Biochemist: This site on the cyanovirin-N domain-containing protein from Monilinia vaccinii-corymbosi mixes hydrophobic side chains with charges of both signs and a loop rich in glycine and proline. How does a nanobody cover the greasy parts without leaving polar groups unpaired?

The target is: MAKLSSVLFVSASLLVSVTNAASGFLKSCDVGTLGYIAPKISISCGGVTKQLDMNTCIGNVGGKLVWGKTGFSGACRNCAISKNSLCCGECDEYGPPGNTKYGPPGNTINHNTCVTADDGIGYDSKKEELYC

The starting nanobody is: QVQLVESGGGLVQAGGSLRLSCAASGFTSNFLAAYWYRQAPGKEREWVAAIYDRDGRTRYADSVKGRFTISRDNAKNTVYLQMNSLKPEDTAVYYCNVAIERPRSFLSDYWGQGTQVTVSA

Predicted complex (target, then binder):
């Protein structure tokens, strides 16, 4: 979604809608300070270090990091920031989406899987918080 | 709009077989993954089986290994659960869940309405 823009196409009378798509935190935060201390990213925003637990934002589906699921760090290893993306070198290949409690250990594929941080993280300047 | 419709449930005697179907409509991309879950009365929903698009691999809960098989037919956009050697303990509402990758690695997932499976002694 969507959330919403298709509905708005039907009516020109819709007032300003609040879009909650999390993205674009790098407009407010210094990309040069982006770091990762598992399972959190950190970044300076307005001179103050902010953190976000990425387990609330991303999960592992079939060995691939995805936004909109949770719990990636229980299924993935060797994770780091690379080129403004969070990348993991090994993730468990199989299990229900975004959950780290099932699927047998040892069925991993050794491949780099990434999410681009600015695609799924926003910064709320009123609350001074990162969010996803 | 994506819709999932399960079918194939019913009443069966212990030792029998059923094949559940989950037909998907409203999208054209392959699933990233598809799953079957089940929920018995008074119990939490539990994962049963998964199939992954990347290589077609399948995984099963220990309670169904060797008896259930998940499969898919991409031409029909349908996921199946073949259930053999059914036991009364397999009685539950069975739900399909399909995970679809959207641009920029966002995930959307969809649930069917469920289909009842009842296994009599």
């Amino acid at each position: 979604m969507a959330k919403l823009s298709s509905v708005l196409f039907v009516s020109a009378s819709l007032l300003v809608s609040v879009t909650n798509a999390a993205s674009g935190f790098l407009k407010s935060c210094d990309v040069g300070t982006l770091g990762y201390i598992a399972p959190k990213i950190s970044i300076s925003c307005g001179g103050v270090t902010k953190q976000l637990d990425m387990n609330t934002c991303i999960g592992n589906v079939g060995g691939k990091l995805v936004w909109g699921k949770t719990g990636f760090s229980g299924a993935c290893r060797n994770c780091a920031i690379s080129k403004n993306s969070l990348c993991c070198g090994e993730c468990d290949e199989y299990g229900p989406p975004g959950n780290t409690k099932y699927g047998p250990p040892g069925n991993t594929i050794n491949h780099n899987t990434c999410v681009t941080a600015d695609d799924g993280i926003g910064y709320d300047s009123k609350k001074e918080e990162l969010y996803c | 709009q994506v819709q999932l419709v399960e079918s194939g449930g019913g009443l069966v005697q212990a030792g029998g077989s059923l094949r559940l179907s989950c037909a998907a409509s409203g999208f054209t991309s392959n699933f990233l993954a598809a799953y079957w879950y089940r929920q018995a009365p008074g119990k939490e929903r539990e994962w049963v089986a998964a199939i992954y698009d990347r290589d077609g691999r399948t995984r099963y809960a220990d309670s169904v290994k060797g008896r259930f098989t998940i499969s898919r037919d991409n031409a029909k956009n349908t996921v199946y659960l073949q259930m053999n050697s059914l036991k009364p303990e397999d009685t539950a509402v069975y739900y399909c869940n399909v995970a679809i990758e959207r641009p920029r690695s966002f995930l959307s997932d969809y649930w069917g309405q469920g289909t009842q499976v009842t296994v009599s002694a």

Structural biologist: Numbering runs sequentially along each chain, without an antibody scheme. All structures and binding effects here are computed, and confirming them would take experiments. Initially, the binder's CDR3 lies along the target strand containing W67, while CDR2 meets the target's Y94 loop.

Biochemist: Does R59→F in CDR2 improve predicted binding?

Structural biologist: No, it's roughly neutral. Arginine and phenylalanine both rest against target Y94, so the charge seems dispensable here. The starting design remains the current lead.

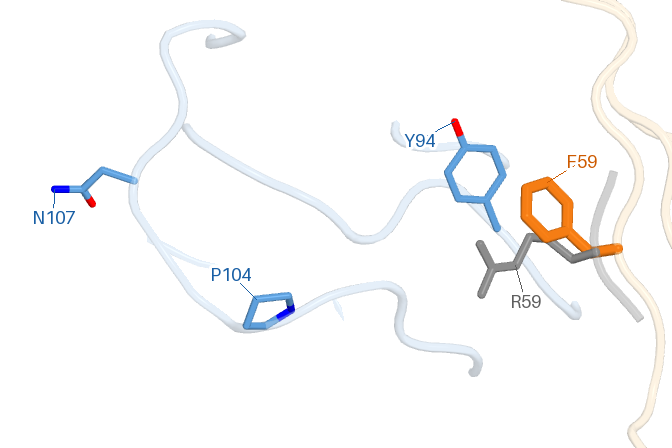
R59→F near target Y94, P104 and N107, with the old side chain gray, the new one orange and target residues blue. Throughout, dashed lines are the polar contacts of just the one model drawn; the text counts only contacts that most of the models share.

Biochemist: Up, down or flat: predicted binding after Y52→H in CDR2?

Structural biologist: Down. The tyrosine contacts target G62, Y94 and G95 and hydrogen-bonds to the G95 backbone. With histidine there is no reliable pose, so I can only suggest that the smaller ring fails to replace those contacts in this setting.

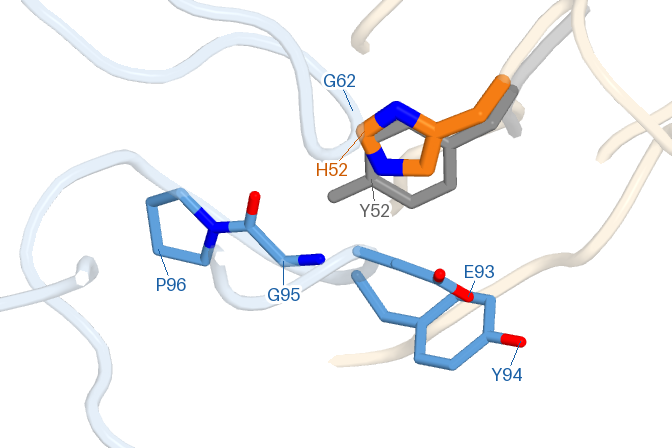
Y52→H beside target G62, E93, Y94 and G95.

Biochemist: Compared with the current lead, is F106→V in CDR3 expected to bind better?

Structural biologist: No, predicted binding declines sharply. The phenylalanine sits against target W67 and D119, and the mutant cannot be placed with confidence. Valine probably offers too little surface to the tryptophan.

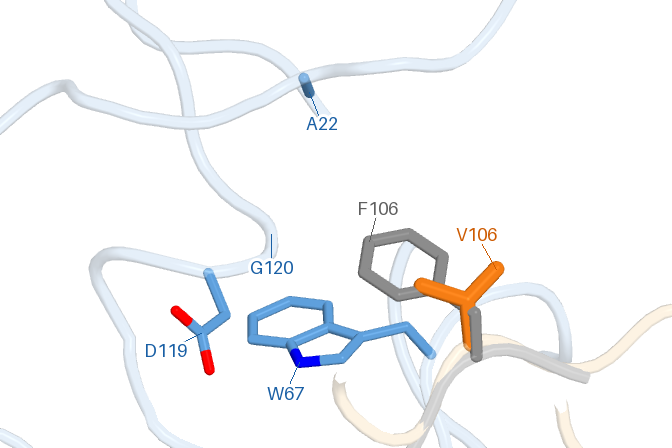
F106→V beside target W67 and D119.

Biochemist: Any predicted penalty from R104→S + F106→A?

Structural biologist: Yes, a large one, and the pose becomes uncertain. Binder R104 lies against target D119 and hydrogen-bonds to its backbone, which serine may not reach. Shrinking F106 is already costly alone, however, so the arginine's share is unknown.

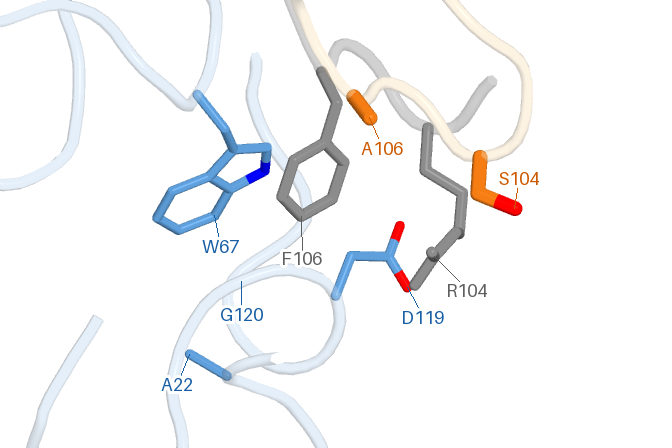
R104→S + F106→A, laid onto the earlier pose, near target W67 and D119.

Biochemist: Does D109→W in CDR3 strengthen the modelled hold on the target?

Structural biologist: No, it gets much weaker, with no dependable pose. The aspartate forms a salt bridge with target K69. Tryptophan removes the charge and adds bulk, and either could be responsible.

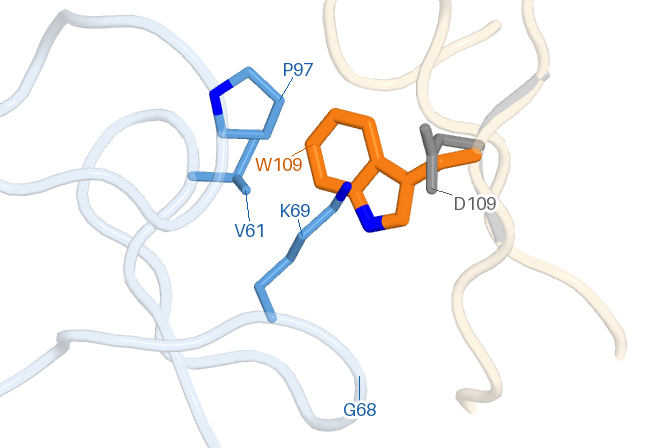
D109→W, laid onto the earlier pose, near target K69 and P97.

Biochemist: Is R54→I + R59→F a predicted gain, a loss or neutral?

Structural biologist: A gain, and this design becomes the current lead. In CDR2, I54 keeps the arginine's contact with target I109, now pairing two hydrophobic side chains. F59 moves from target Y94 to E93 and G106, and binder R57 also stops resting on Y94. Binder Y52 adds a hydrogen bond to the Y94 backbone, while binder W47 and F106 pick up target G95 and A21, respectively. Since R59→F alone is neutral, I infer that isoleucine matters, by itself or together with the phenylalanine.

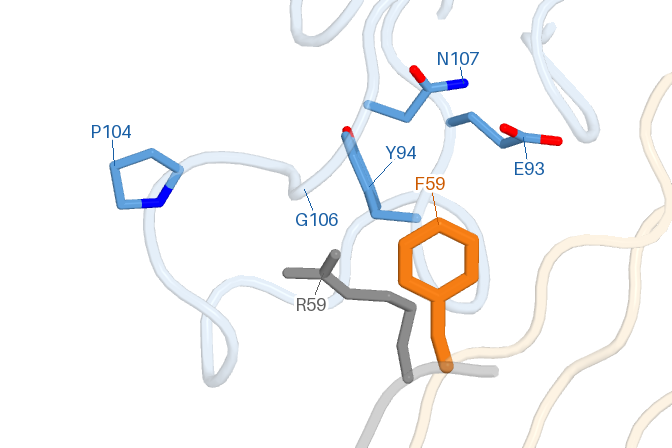
R59→F near target E93, Y94 and G106.

Biochemist: Does S105→N + L107→V in CDR3 improve predicted binding?

Structural biologist: No, it makes it worse. Both binder positions keep their backbone hydrogen bonds to target W67, and valine still meets target V66 and K69. Asparagine even adds a hydrogen bond to the target's L65 backbone and a contact with V115. Elsewhere, though, the new W47 contact and Y52 hydrogen bond disappear. Local additions may come at the expense of the wider fit.

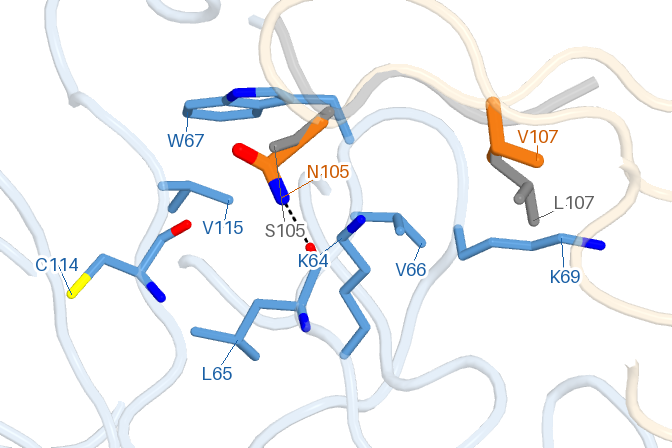
S105→N + L107→V beside target L65, V66, W67, K69 and V115.

Biochemist: Up, down or flat: predicted binding after Y52→H, now with I54 and F59 present?

Structural biologist: Up, and the current lead now carries all three mutations. In this background, tyrosine touches target G62, E93 and Y94 and hydrogen-bonds to the Y94 and G95 backbone. Histidine keeps the G62 and E93 contacts and the Y94 backbone bond, gives up the G95 bond, and hydrogen-bonds to E93. Binder A50 and F59 now reach target G95. A compact polar ring plausibly suits the glutamate, but the same mutation hurts the starting design, so its value appears to depend on its neighbors.

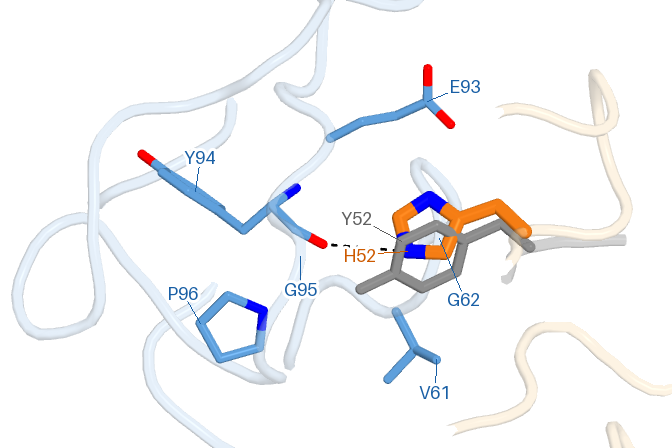
Y52→H beside target G62, E93, Y94 and G95.

Biochemist: Against this current lead, is S105→N + L107→V expected to bind better?

Structural biologist: No, predicted binding falls steeply. Asparagine again reaches target L65 and V115. Here, though, leucine also touches target V61, and valine loses both that contact and the backbone bond to W67. In CDR2, H52 loses its bond to the target's Y94 backbone, I54 leaves target I109, and F59 trades target G95 for Y94. The pair seems to disturb both patches, though I can't apportion the effect.

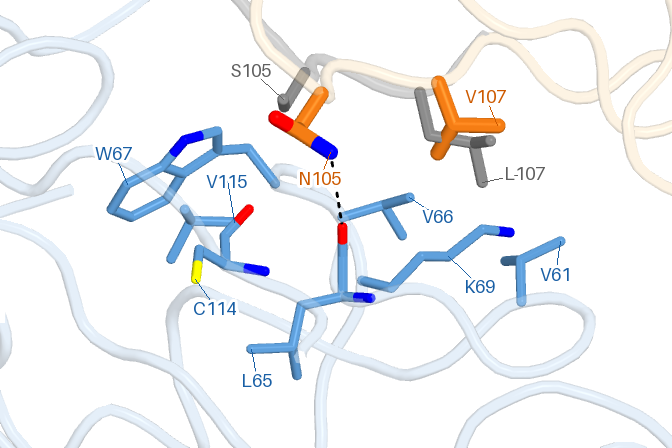
S105→N + L107→V beside target V61, L65, W67 and V115.

Biochemist: Any predicted penalty from Y35→F + R104→Y?

Structural biologist: Yes, a heavy one, with no trustworthy pose. In the current lead, Y35 in CDR1 rests on target P97, and R104 on target D119. One mutation removes a hydroxyl and the other a positive charge near an aspartate, but their effects can't be separated.

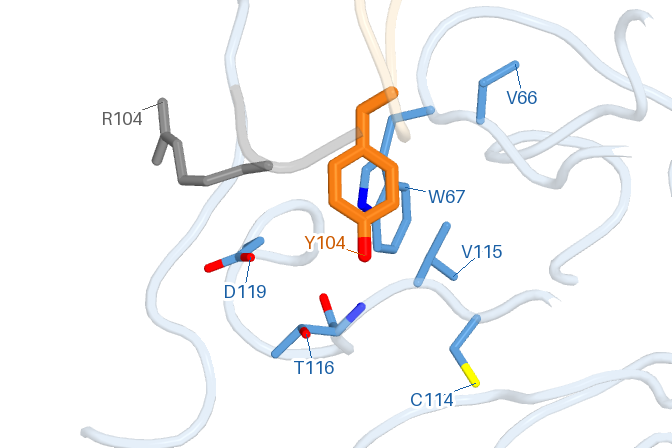
R104→Y, laid onto the earlier pose, near target W67, V115 and D119.

Biochemist: Does A50→V in CDR2 strengthen the modelled hold?

Structural biologist: No, it weakens greatly. Alanine sits against target G95, whereas the larger valine only grazes it. Binder H52 exchanges its bonds to target E93 and the Y94 backbone for one to the E93 backbone. I54 loses target I109, although F59 gains Y94. The branched side chain probably keeps this loop from seating closely.

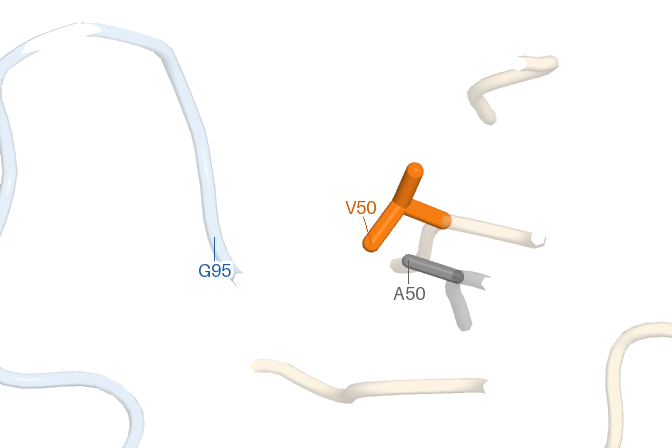
A50→V beside target G95.

Biochemist: How would you label the prediction for Y35→K + I54→S: gain, loss or neutral?

Structural biologist: A large loss, and the placement is unreliable. Binder Y35 covers target P97, and I54 meets target I109. Charged lysine and small, polar serine look like poor partners for those nonpolar surfaces, but either mutation could dominate.

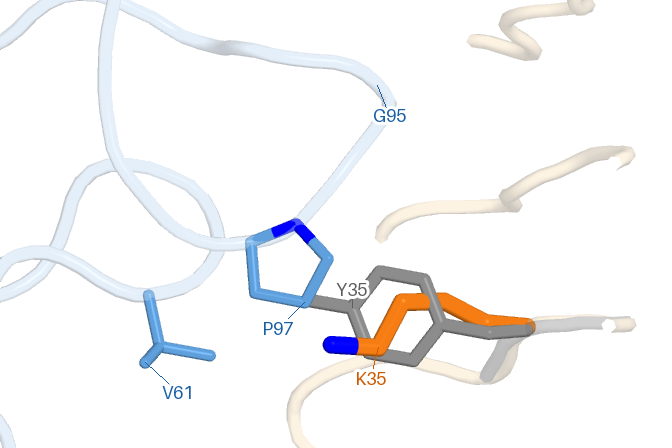
Y35→K + I54→S, laid onto the earlier pose, showing K35 near target V61, G95 and P97.

Biochemist: Does H52→F + R57→Y in CDR2 improve predicted binding?

Structural biologist: No, it makes it much worse, and the pose shifts. Phenylalanine touches target G62 and Y94 but cannot make histidine's side-chain hydrogen bonds. Binder R57 has a salt bridge with target E93 and touches N107; tyrosine contacts both but has no charge. Binder W47 and A50 also leave target G95, while F59 gains Y94. Depriving E93 of both polar partners is a plausible cause.

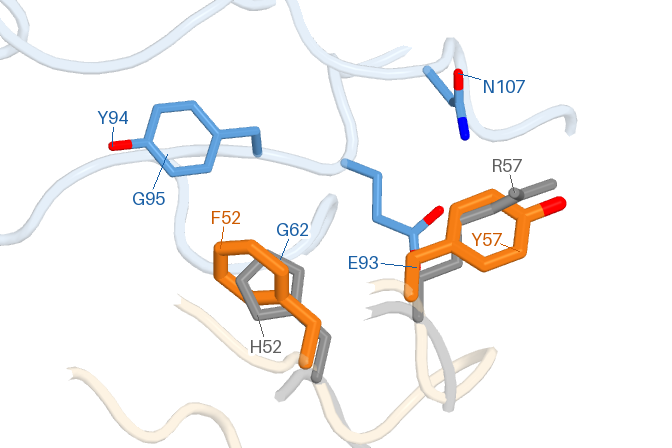
H52→F + R57→Y near target G62, E93, Y94 and N107.

Biochemist: Up, down or flat: predicted binding after L32→G in CDR1?

Structural biologist: Far down, with no convincing pose. Leucine lies against target V61 and K64. Glycine removes that hydrophobic surface and may also loosen the loop.

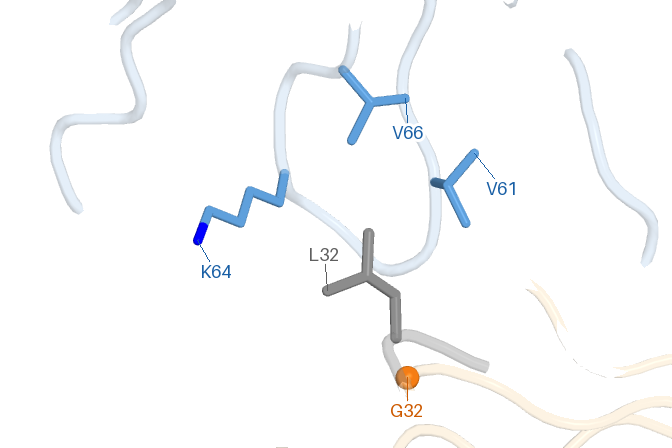
L32→G near target V61, K64 and V66.

Biochemist: Compared with the current lead, is L107→I expected to bind better?

Structural biologist: No, predicted binding declines. Isoleucine keeps the contacts with target V66 and K69 and the backbone bond to W67, but swaps V61 for G68. The two side chains are isomers, so shape seems to matter. Branching next to the backbone, which valine shares, may fit less well here.

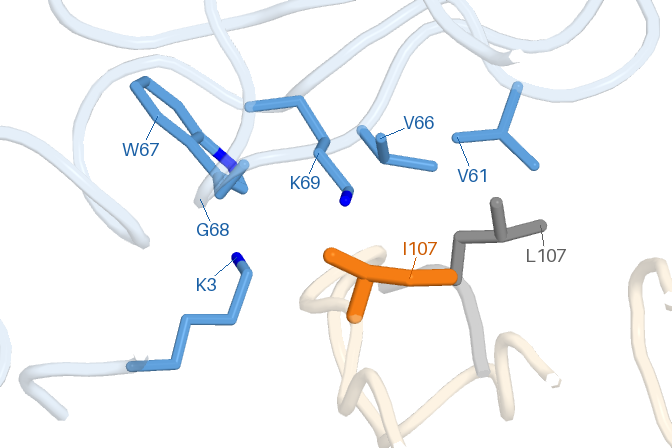
L107→I beside target V61, V66, W67, G68 and K69.

Biochemist: Any predicted penalty from L32→W + I54→F?

Structural biologist: Yes, a severe one, and the pose is in doubt. Binder L32 fits against target V61 and K64, and I54 against target I109. Both replacements remain hydrophobic, so their bulk may be the trouble, at one position or both.

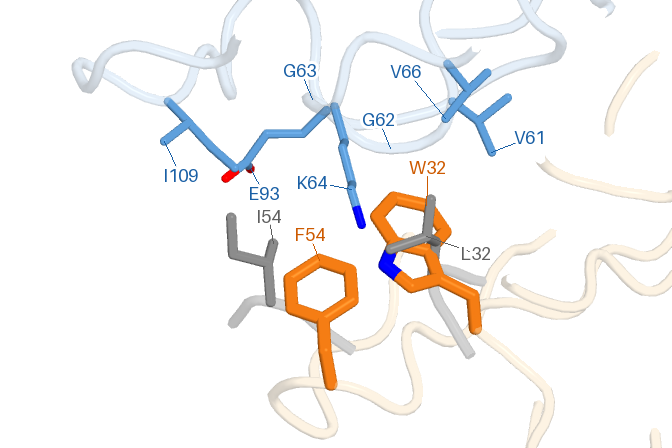
L32→W + I54→F near target V61, K64 and I109.

Biochemist: Does F59→M + S105→G strengthen the modelled hold?

Structural biologist: No, it gets much weaker, without a credible pose. Binder F59 spans target E93, G95 and G106, and S105 pairs with target W67 through the backbone. Methionine lacks the flat ring. Glycine could still make the backbone bond but may leave CDR3 too flexible. The contacts don't settle which matters.

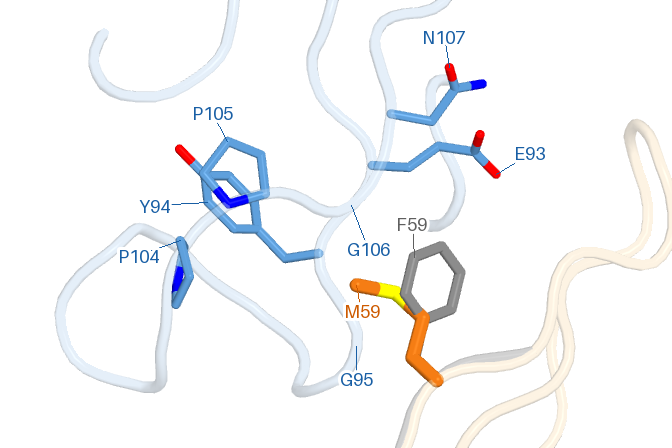
F59→M + S105→G, laid onto the earlier pose, showing M59 near target E93, G95 and G106.

Biochemist: Which design comes out best overall?

Structural biologist: The one with Y52→H + R54→I + R59→F. It is predicted to bind far better than the starting design, with moderate confidence in the interface.

Its sequence is: QVQLVESGGGLVQAGGSLRLSCAASGFTSNFLAAYWYRQAPGKEREWVAAIHDIDGRTFYADSVKGRFTISRDNAKNTVYLQMNSLKPEDTAVYYCNVAIERPRSFLSDYWGQGTQVTVSA

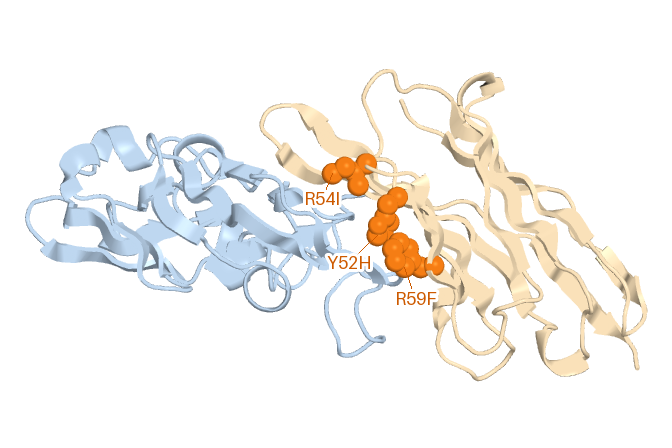
The whole final complex, with the target pale blue, the binder pale orange and the side chains that differ from the start as orange spheres.

Biochemist: What does this target want from a binder?

Structural biologist: Along the target's W67 strand, the predictions favor backbone pairing through binder S105 and L107, an aromatic ring at 106 against W67, and leucines at 32 and 107 over target V61. They favor an acid at binder 109 facing target K69. Binder E101 similarly pairs with target K64, though no design varies it.

Around target E93, they favor a hydrogen-bonding histidine at binder 52, provided I54 and F59 accompany it, with R57 supplying a salt bridge. Binder 54 appears to suit a medium-sized hydrophobic side chain against target I109, and binder 50 a small one against G95. Binder Y35 on target P97 and R104 on target D119 seem worth keeping, although they change only in paired mutations.

The predictions argue against shrinking binder L32 or F106, enlarging A50, putting a β-branched residue at 107, or trading the polar partners of target E93 and K69 for aromatic rings.